The target was Peptidase M15A C-terminal domain-containing protein.

Target sequence, possibly a single domain: MHYTEARWSGKWPNFTPKEIACKCCGEIVVDEEGMDALQRLRDMWGEPLVINSGHRCFRHNKEVGGVAHSQHLTLAFDVRMPKERHEAFIKLARKCGFRGIGHWDYENFVHLDMGPEREW

Starting nanobody (VHH), numbered sequentially along the chain: QVQLVETGGGLVQTGGSLRLSCKASGRTSRLASSGWFRQAPGKERDFVAKISLRRGRTTYADSVKGRFTISRDNASNMVYLLMNNLKPEDTAVYYCAADEVYYFDDNDESLYDYWGQGTQVTVSS

This is the structural model for those sequences.
């Protein structure tokens, strides 16, 4: 997929390609379903979302201890979110179409992806 | 890293009741789901019931709904299966399973990383 600045901004105005790209190499994988869900979540949440991790290339995923079938190898979002806000945030994230949600053992972020409906 | 041990199996008459227990030990804090499977001789291992250890949500196979109840005690790392109105077709080895992820609409045994060795339940006529 190739996205002009105008097309990207028209679809996902609150996010940039740079913040979604792999932090080690700048590789980007765009999943429109996932990006649409993230934009809906931003709109419903009403506050800026800080994306700690989006796409991870294979090398970076191994370096940070990601599993071989990590959803970050396509596109997933680790969103900065203090623990006390997790329950409200994940309730909205589920409504926005996110299916995989990891948060229980995390203090300062929530993992969101479009994989199988599951939580951890 | 996680060990599961089942207890409570045995011989019971048709219409009787048993309670199975599953004790988890080791690195249990990350467990998010637990469940029971059973295997009759010559058959594949079948789903019986599961519970979300985080939220308490339960799911049952159609063949046991209304007769079996799964429950948890997170403080003791115990999961229970109360089996009422037992029938000869409930005869099987019952296995406790657990995983670090809870899947909402999928009960397949391949989703579970940790397994007990099983306990025999025999329901006589």
């Amino acid at each position: 997929m190739h996205y002009t600045e105008a097309r990207w901004s028209g679809k996902w105005p609150n996010f940039t390609p740079k913040e979604i790209a792999c932090k080690c190499c700048g590789e980007i994988v765009v999943d429109e379903e996932g990006m649409d869900a993230l934009q809906r979540l931003r709109d419903m949440w009403g506050e800026p979302l800080v994306i700690n991790s989006g796409h991870r290339c294979f090398r970076h995923n191994k370096e940070v201890g990601g599993v071989a079938h990590s959803q970050h190898l396509t596109l997933a979002f680790d969103v900065r979110m203090p623990k006390e806000r997790h329950e409200a945030f994940i309730k909205l994230a589920r409504k926005c179409g996110f299916r995989g949600i990891g948060h229980w053992d995390y203090e300062n972020f929530v993992h969101l992806d479009m994989g199988p409906e599951r939580e951890w | 890293q996680v060990q599961l041990v089942e207890t409570g199996g045995g011989l019971v008459q048709t219409g009787g009741s048993l309670r199975l227990s599953c004790k988890a030990s080791g690195r249990t804090s990350r467990l998010a789901s637990s469940g029971w499977f059973r295997q009759a001789p010559g058959k594949e291992r079948d789903f019986v019931a599961k519970i979300s250890l985080r939220r308490g949500r339960t799911t049952y196979a159609d063949s046991v709904k209304g007769r079996f109840t799964i429950s948890r005690d997170n403080a003791s790392n115990m999961v229970y299966l109360l089996m009422n109105n037992l029938k000869p077709e409930d005869t099987a080895v019952y296995y406790c399973a657990a995983d670090e992820v809870y899947y909402f609409d999928d009960n397949d045994e391949s989703l579970y990383d940790y397994w007990g060795q099983g306990t025999q339940v025999t329901v006589s006529s």

All structures here were computed, and every statement about binding is a prediction drawn from a modeled interface rather than a measurement.

## Step 1: CDR1 and CDR2

S33→A + R54→K + R57→T scored above the starting design and became the current lead. In CDR2, R54 had rested against target W104 and formed a salt bridge with target D105. The shorter lysine kept only the tryptophan contact. Meanwhile binder R30 took up a salt bridge with target D105, and binder R55 gained contact with target W104. Positions 33 and 57 had no consistent partner before or after. The rearrangement may explain the gain, but no single substitution could be credited.

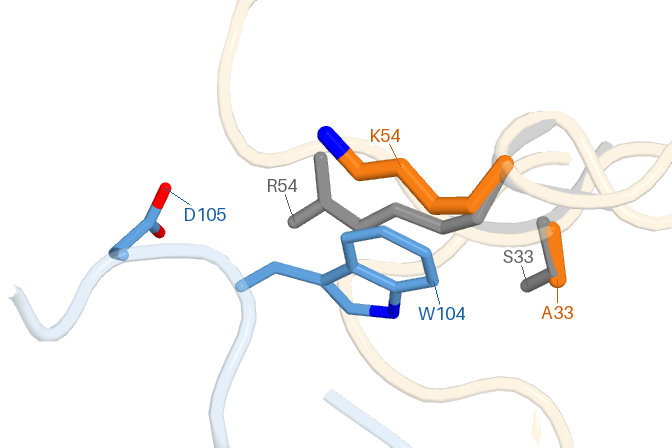
R54→K and S33→A with target W104 and D105, showing old side chains in gray, new ones in orange and target residues in blue. Only one of the repeated predictions is pictured each time, with dashes for its possible hydrogen bonds; a bond that most other predictions lack is treated as absent in the text.

## Step 2: Position 108

D108→S left predicted affinity essentially unchanged and was not kept. Neither the aspartate nor the serine at this CDR3 position made lasting contact with the target, so the lost negative charge apparently mattered little there.

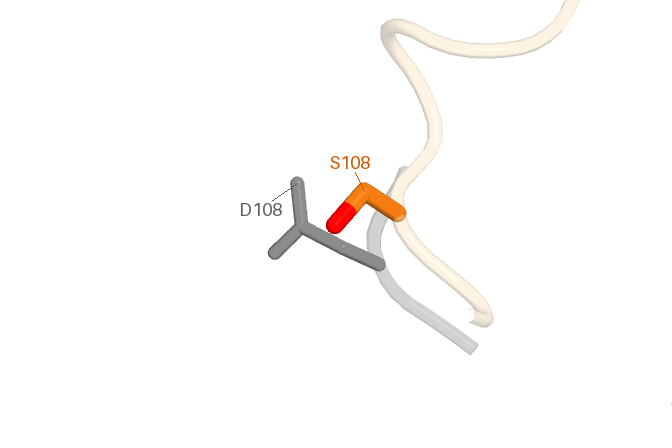
D108→S, with no target residue near enough to draw.

## Step 3: Position 100

E100→R was predicted to improve binding and was carried forward. The CDR3 glutamate had grazed target E119 and W120, whereas the arginine only brushed W120. Binder R55 also gained close contact with target E119. Since R100 formed no salt bridge, the benefit plausibly came from removing an acid beside the target's own glutamate.

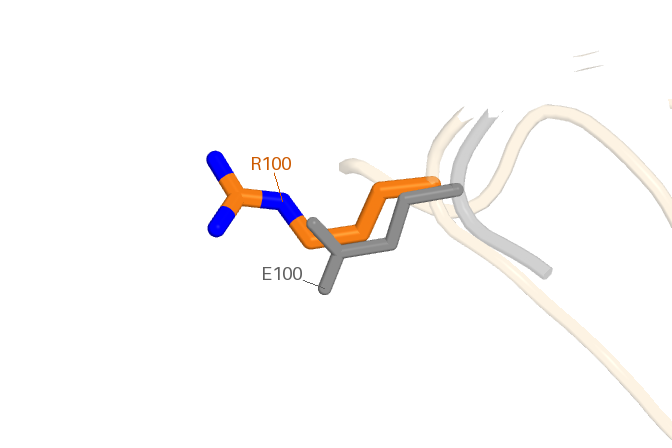
E100→R, with no target residue within drawing range.

## Step 4: Position 55

R55→T scored far below the current lead. The CDR2 arginine had formed salt bridges with target E87 and E119 while lying against W104 and E119. Threonine retained just a faint contact with W104. Being short and neutral, it could neither reach the acids nor complement their charge, which probably accounted for the large drop.

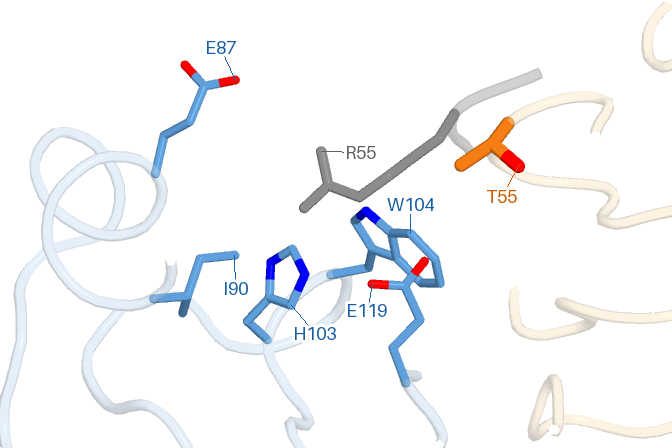
R55→T with target E87, I90, H103, W104 and E119.

## Step 5: Positions 54 and 102

K54→S + Y102→L gave a much poorer predicted binder, which could not be placed reliably on the target. In the lead, K54 lay against target W104, and Y102 in CDR3 shared a backbone hydrogen bond with target E119. Serine lacks the long chain that covered the tryptophan. Leucine can in principle make the same backbone bond, though it might alter the loop's shape. The effects could not be separated.

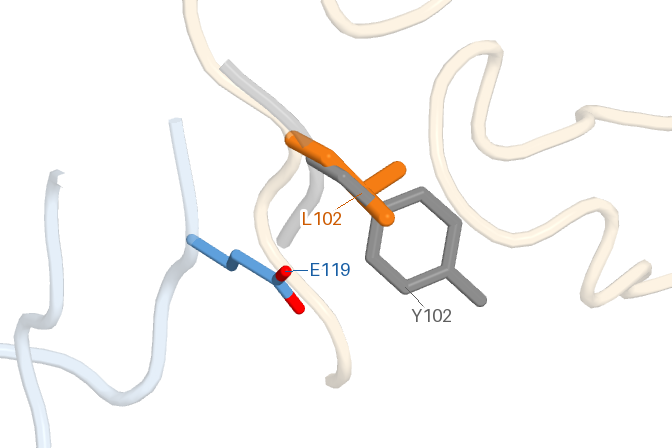
Y102→L with target E119.

## Step 6: Position 55

With R55→N, predicted affinity decreased sharply, and the model found no dependable binding arrangement. Asparagine can donate hydrogen bonds, but it has neither the charge that paired arginine with target E87 and E119 nor the length that spread it across W104. As with threonine, polarity alone seemed insufficient.

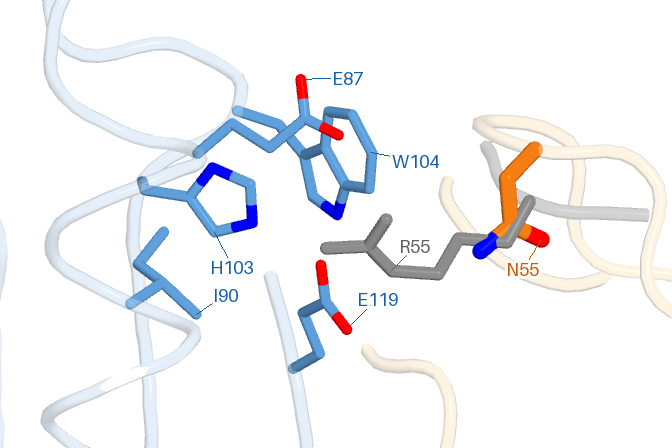
R55→N with target E87, I90, H103, W104 and E119.

## Step 7: Positions 52 and 105

S52→N + D105→N outperformed the current lead in silico and replaced it. Binder D105, in CDR3, had sat close to the like charge of target E117, and the new asparagine hydrogen-bonded to that glutamate instead. An amide keeps roughly the shape of aspartate while turning a repulsive neighbor into a hydrogen-bond donor. In CDR2, S52 had no steady partner and N52 only skimmed target E119. The contacts pointed to position 105 as the likelier source of the gain, although it was not tested alone.

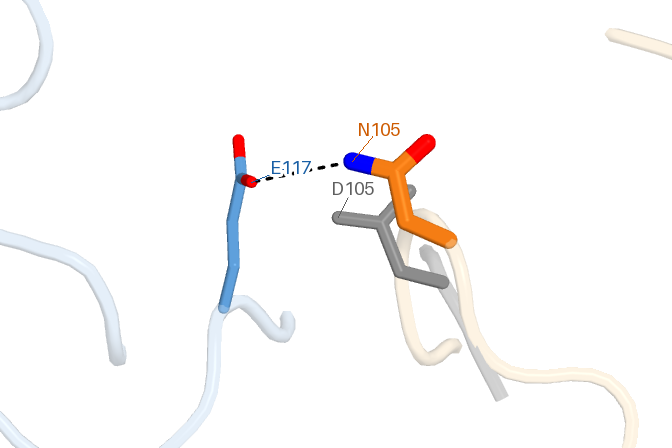
Binder D105→N with target E117.

## Step 8: Position 103

Y103→F was predicted to impair binding and was dropped. Both rings sat against target P116 and R118, so the contacts did not explain the loss. The tyrosine hydroxyl may have helped hold CDR3 in shape or suited the partly polar surroundings.

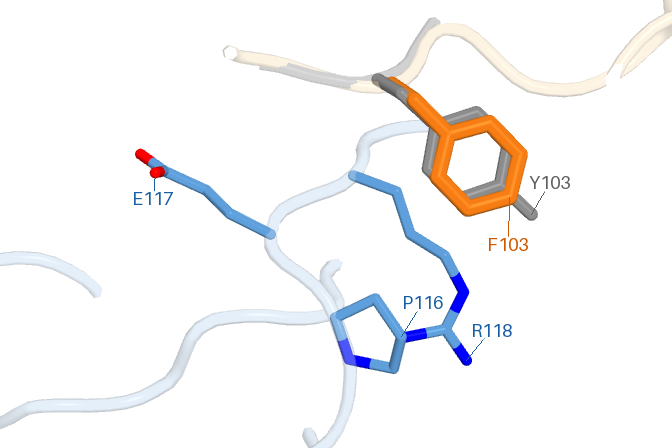
Y103→F with target P116, E117 and R118.

## Step 9: Positions 52, 102 and 103

N52→S + Y102→R + Y103→A underperformed the current lead by a wide margin in silico, and its placement was uncertain. Restoring S52 changed a residue that had only marginal contact with target E119. The other substitutions removed adjacent CDR3 rings: Y102, whose backbone bonded to E119, and Y103, which covered target P116 and R118. Alanine offers little surface for that patch, making it a plausible contributor to the combined loss.

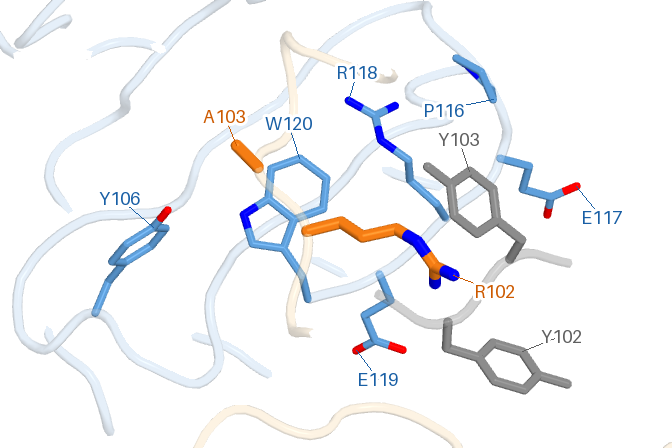
Y102→R and Y103→A, laid onto the earlier design's pose, with target Y106 and P116 through W120.

## Step 10: Positions 55, 101 and 102

R55→V + V101→H + Y102→K scored far below the current lead and yielded no trustworthy complex. Valine could not reproduce the salt bridges from R55 to target E87 and E119. V101 had nestled against target R118 and W120, where histidine would be bulkier and more polar, and lysine replaced the tyrosine whose backbone bonded to E119. Given the earlier results, losing R55 might have been enough by itself, so little could be concluded about the others.

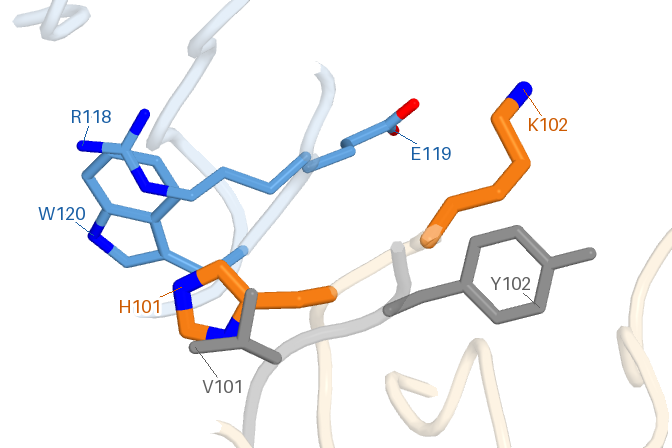
V101→H and Y102→K with target R118, E119 and W120.

## Step 11: Positions 52, 101 and 104

For N52→Y + V101→Y + F104→N, predicted affinity fell steeply. Y52 leaned on and hydrogen-bonded to target E119, which N52 had only skimmed, and Y101 kept valine's contacts with target R118 and W120. Binder F104, however, had spanned target R94, E117, R118 and E119, with a backbone hydrogen bond to E117. Asparagine lost that bond and touched only E117.

Elsewhere, binder A32 met target W120, K54 formed a salt bridge with target D105 as R30 lost contact with it, and R55 came near the like charge of target R94. The new contacts evidently did not compensate. The missing phenyl ring was a likely cause, though it was not isolated here.

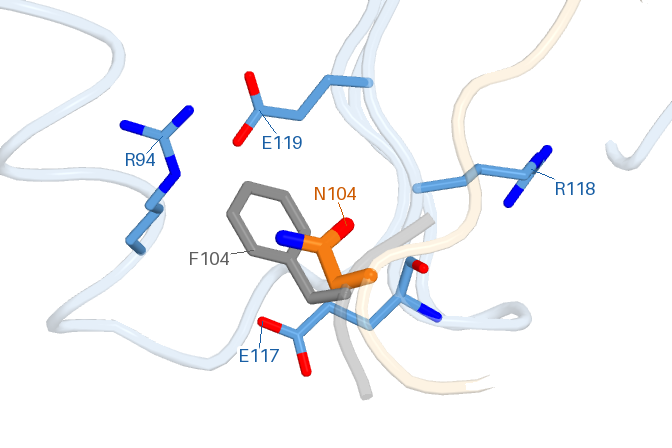
F104→N with target R94, E117, R118 and E119.

## Step 12: Position 100

R100→Y scored level with the current lead, so arginine stayed. Each side chain made only glancing contact with target W120. That a neutral ring served as well as a cation supported the idea that step 3 had helped by removing the glutamate.

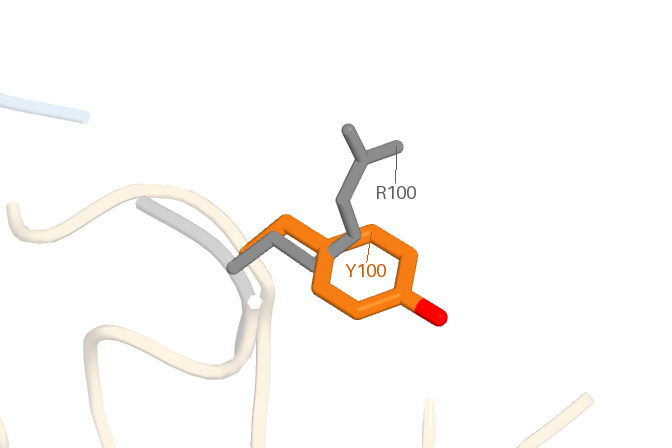
R100→Y, with no target residue close enough to show.

## Step 13: Position 52

N52→V made no appreciable difference to predicted binding and was not adopted. The asparagine's light touch on target E119 gave way to a valine contact with target W104. This CDR2 position seemed to accept either a small polar or a small hydrophobic side chain, which further suggested that N105 had driven the gain in step 7.

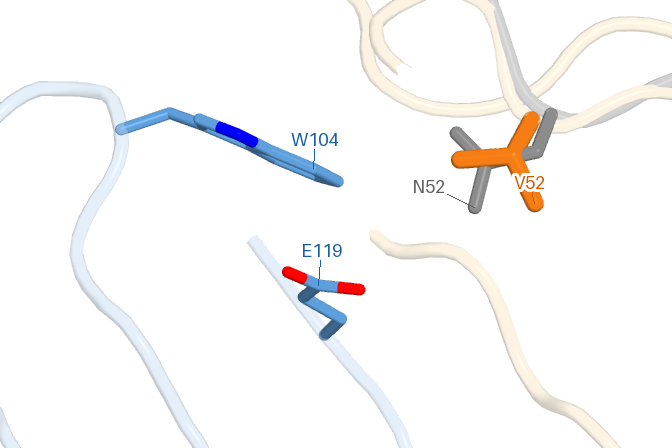
N52→V with target W104 and E119.

## Step 14: Position 104

F104→R produced a poorer predicted binder. Arginine preserved the backbone hydrogen bond and side-chain contact with target E117, and even added a salt bridge to it. It nevertheless lost the ring's contacts with target R94, R118 and E119, and binder R55 again lay close to the positive charge of R94. Broad coverage of these long side chains appeared to be worth more than an added ion pair.

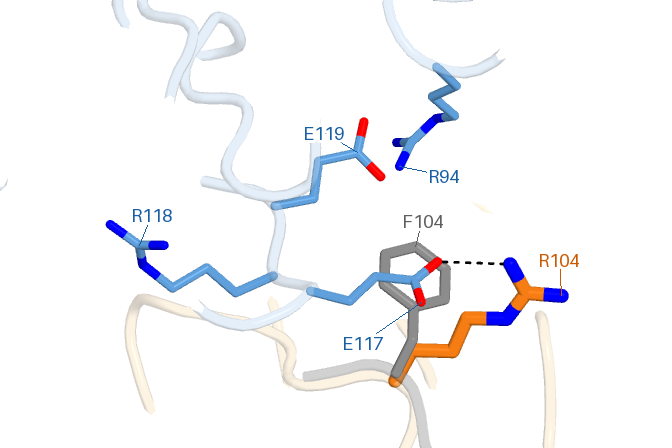
F104→R with target R94, E117, R118 and E119.

## Step 15: Position 54

K54→F was predicted to impair binding severely. Phenylalanine rested on target W104 just as lysine had, so the contacts left the drop unexplained. A flexible, positively charged chain may suit the tryptophan face and the neighboring target D105 better than a rigid, neutral ring does.

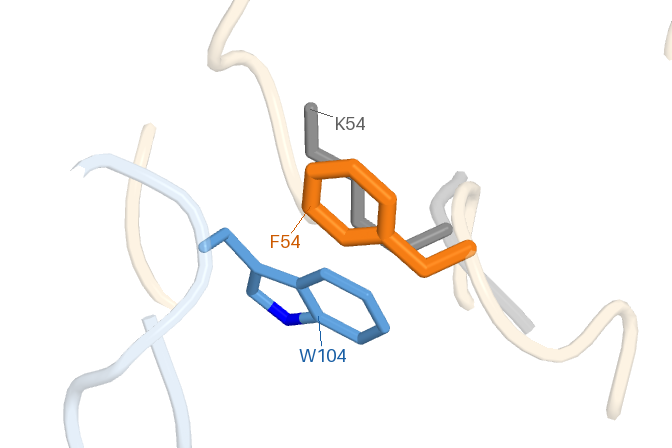
K54→F with target W104.

## Step 16: Positions 54 and 104

K54→E + F104→Y underperformed heavily in silico, with no reliable docked structure. Glutamate reversed the charge of the residue that had lain on target W104, next to the acidic target D105. Tyrosine added a hydroxyl to the ring that had fitted among target R94, E117, R118 and E119. Repulsion at 54 would agree with step 15, but crowding at 104 could not be excluded.

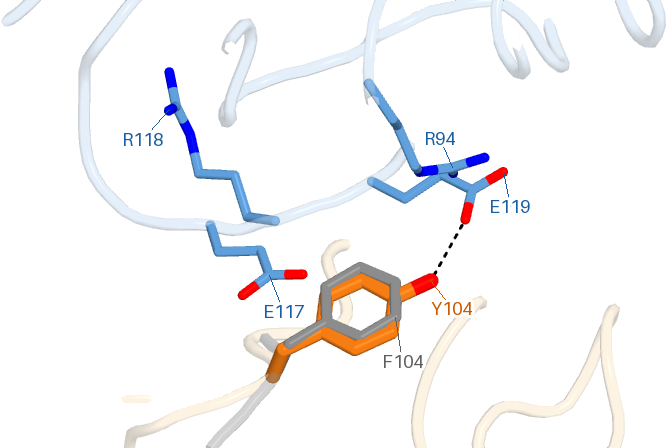
F104→Y with target R94, E117, R118 and E119.

## Step 17: Position 99

With D99→A, predicted affinity increased, and the variant became the current lead. Neither residue at this site near the base of CDR3 touched the target consistently, so direct contacts offered no explanation. Alanine may have favored the bound loop shape, or eased longer-range repulsion from the target's acidic residues.

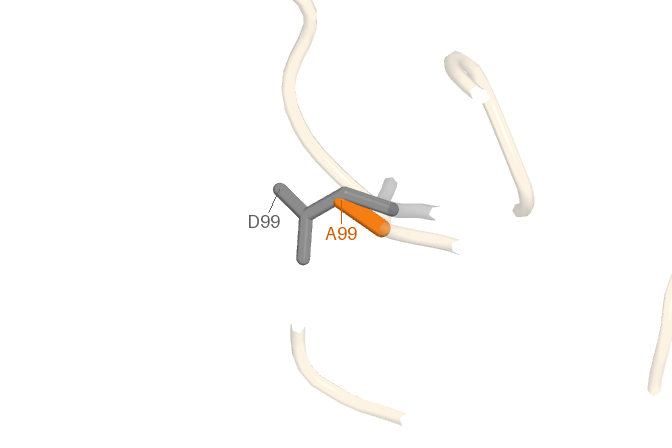
D99→A, with no target residue near enough to appear.

## Step 18: Positions 55, 101 and 102

R55→K + V101→D + Y102→L scored far below the current lead and had no credible placement on the target. Lysine kept the positive charge but lacked the broad guanidinium group with which R55 had joined target E87 and E119 beside W104. Aspartate put an acid where valine had lain against target R118 and W120, and leucine replaced the tyrosine at the backbone bond to E119. Any of these could have contributed, so the step did not establish whether lysine alone could stand in for arginine.

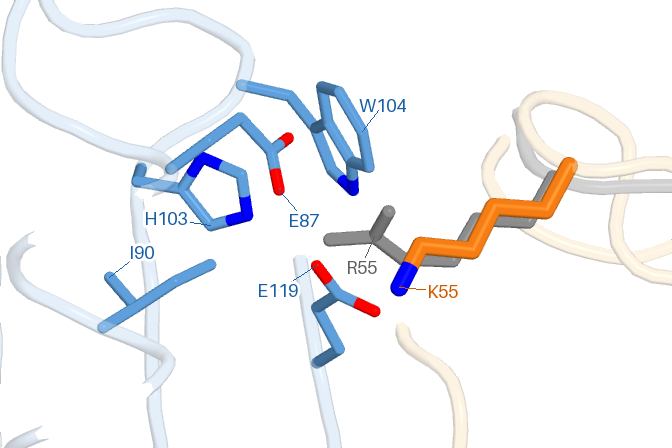
R55→K, laid onto the earlier design's pose, with target E87, I90, H103, W104 and E119.

## The resulting design

The best design was the one from step 17, carrying S33→A + S52→N + R54→K + R57→T + D99→A + E100→R + D105→N. It was a far better predicted binder than the starting nanobody, and its interface was modeled with confidence.

Final sequence: QVQLVETGGGLVQTGGSLRLSCKASGRTSRLAASGWFRQAPGKERDFVAKINLKRGTTTYADSVKGRFTISRDNASNMVYLLMNNLKPEDTAVYYCAAARVYYFNDNDESLYDYWGQGTQVTVSS

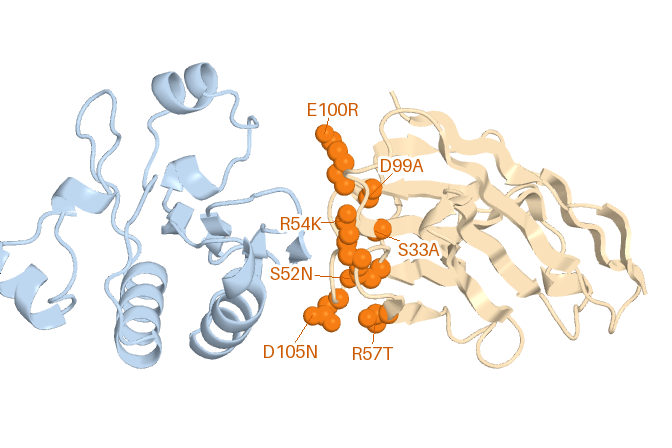
The final complex, with the target in pale blue, the binder in pale orange and side chains that differ from the start as orange spheres.

## What the predictions favored

The predictions favored positive residues facing the target's acids and tryptophan. Binder R55 was central, pairing with target E87 and E119 while contacting W104, and every variant that replaced it scored far lower. A flexible cation was preferred at 54, against target W104, with binder R30 pairing with target D105.

Along the target's P116 to W120 stretch, the models favored backbone pairing from binder Y102 and F104, to E119 and E117 respectively, supported by hydrophobic and aromatic side chains. V101 met target R118 and W120, Y103 covered P116 and R118, and F104 lay across E117, R118 and E119. Tyrosine was preferred to phenylalanine at 103, and phenylalanine to arginine at 104. V101 and Y102 were only changed in combinations, so their side-chain requirements remained uncertain. At binder 105, a neutral hydrogen-bond donor appeared to suit target E117, while 52, 100 and 108 showed some latitude.

The predictions argued against acids at binder 99, 100 and probably 105, short neutral residues at 55, phenylalanine at 54, and giving up the ring at 104 for a polar contact.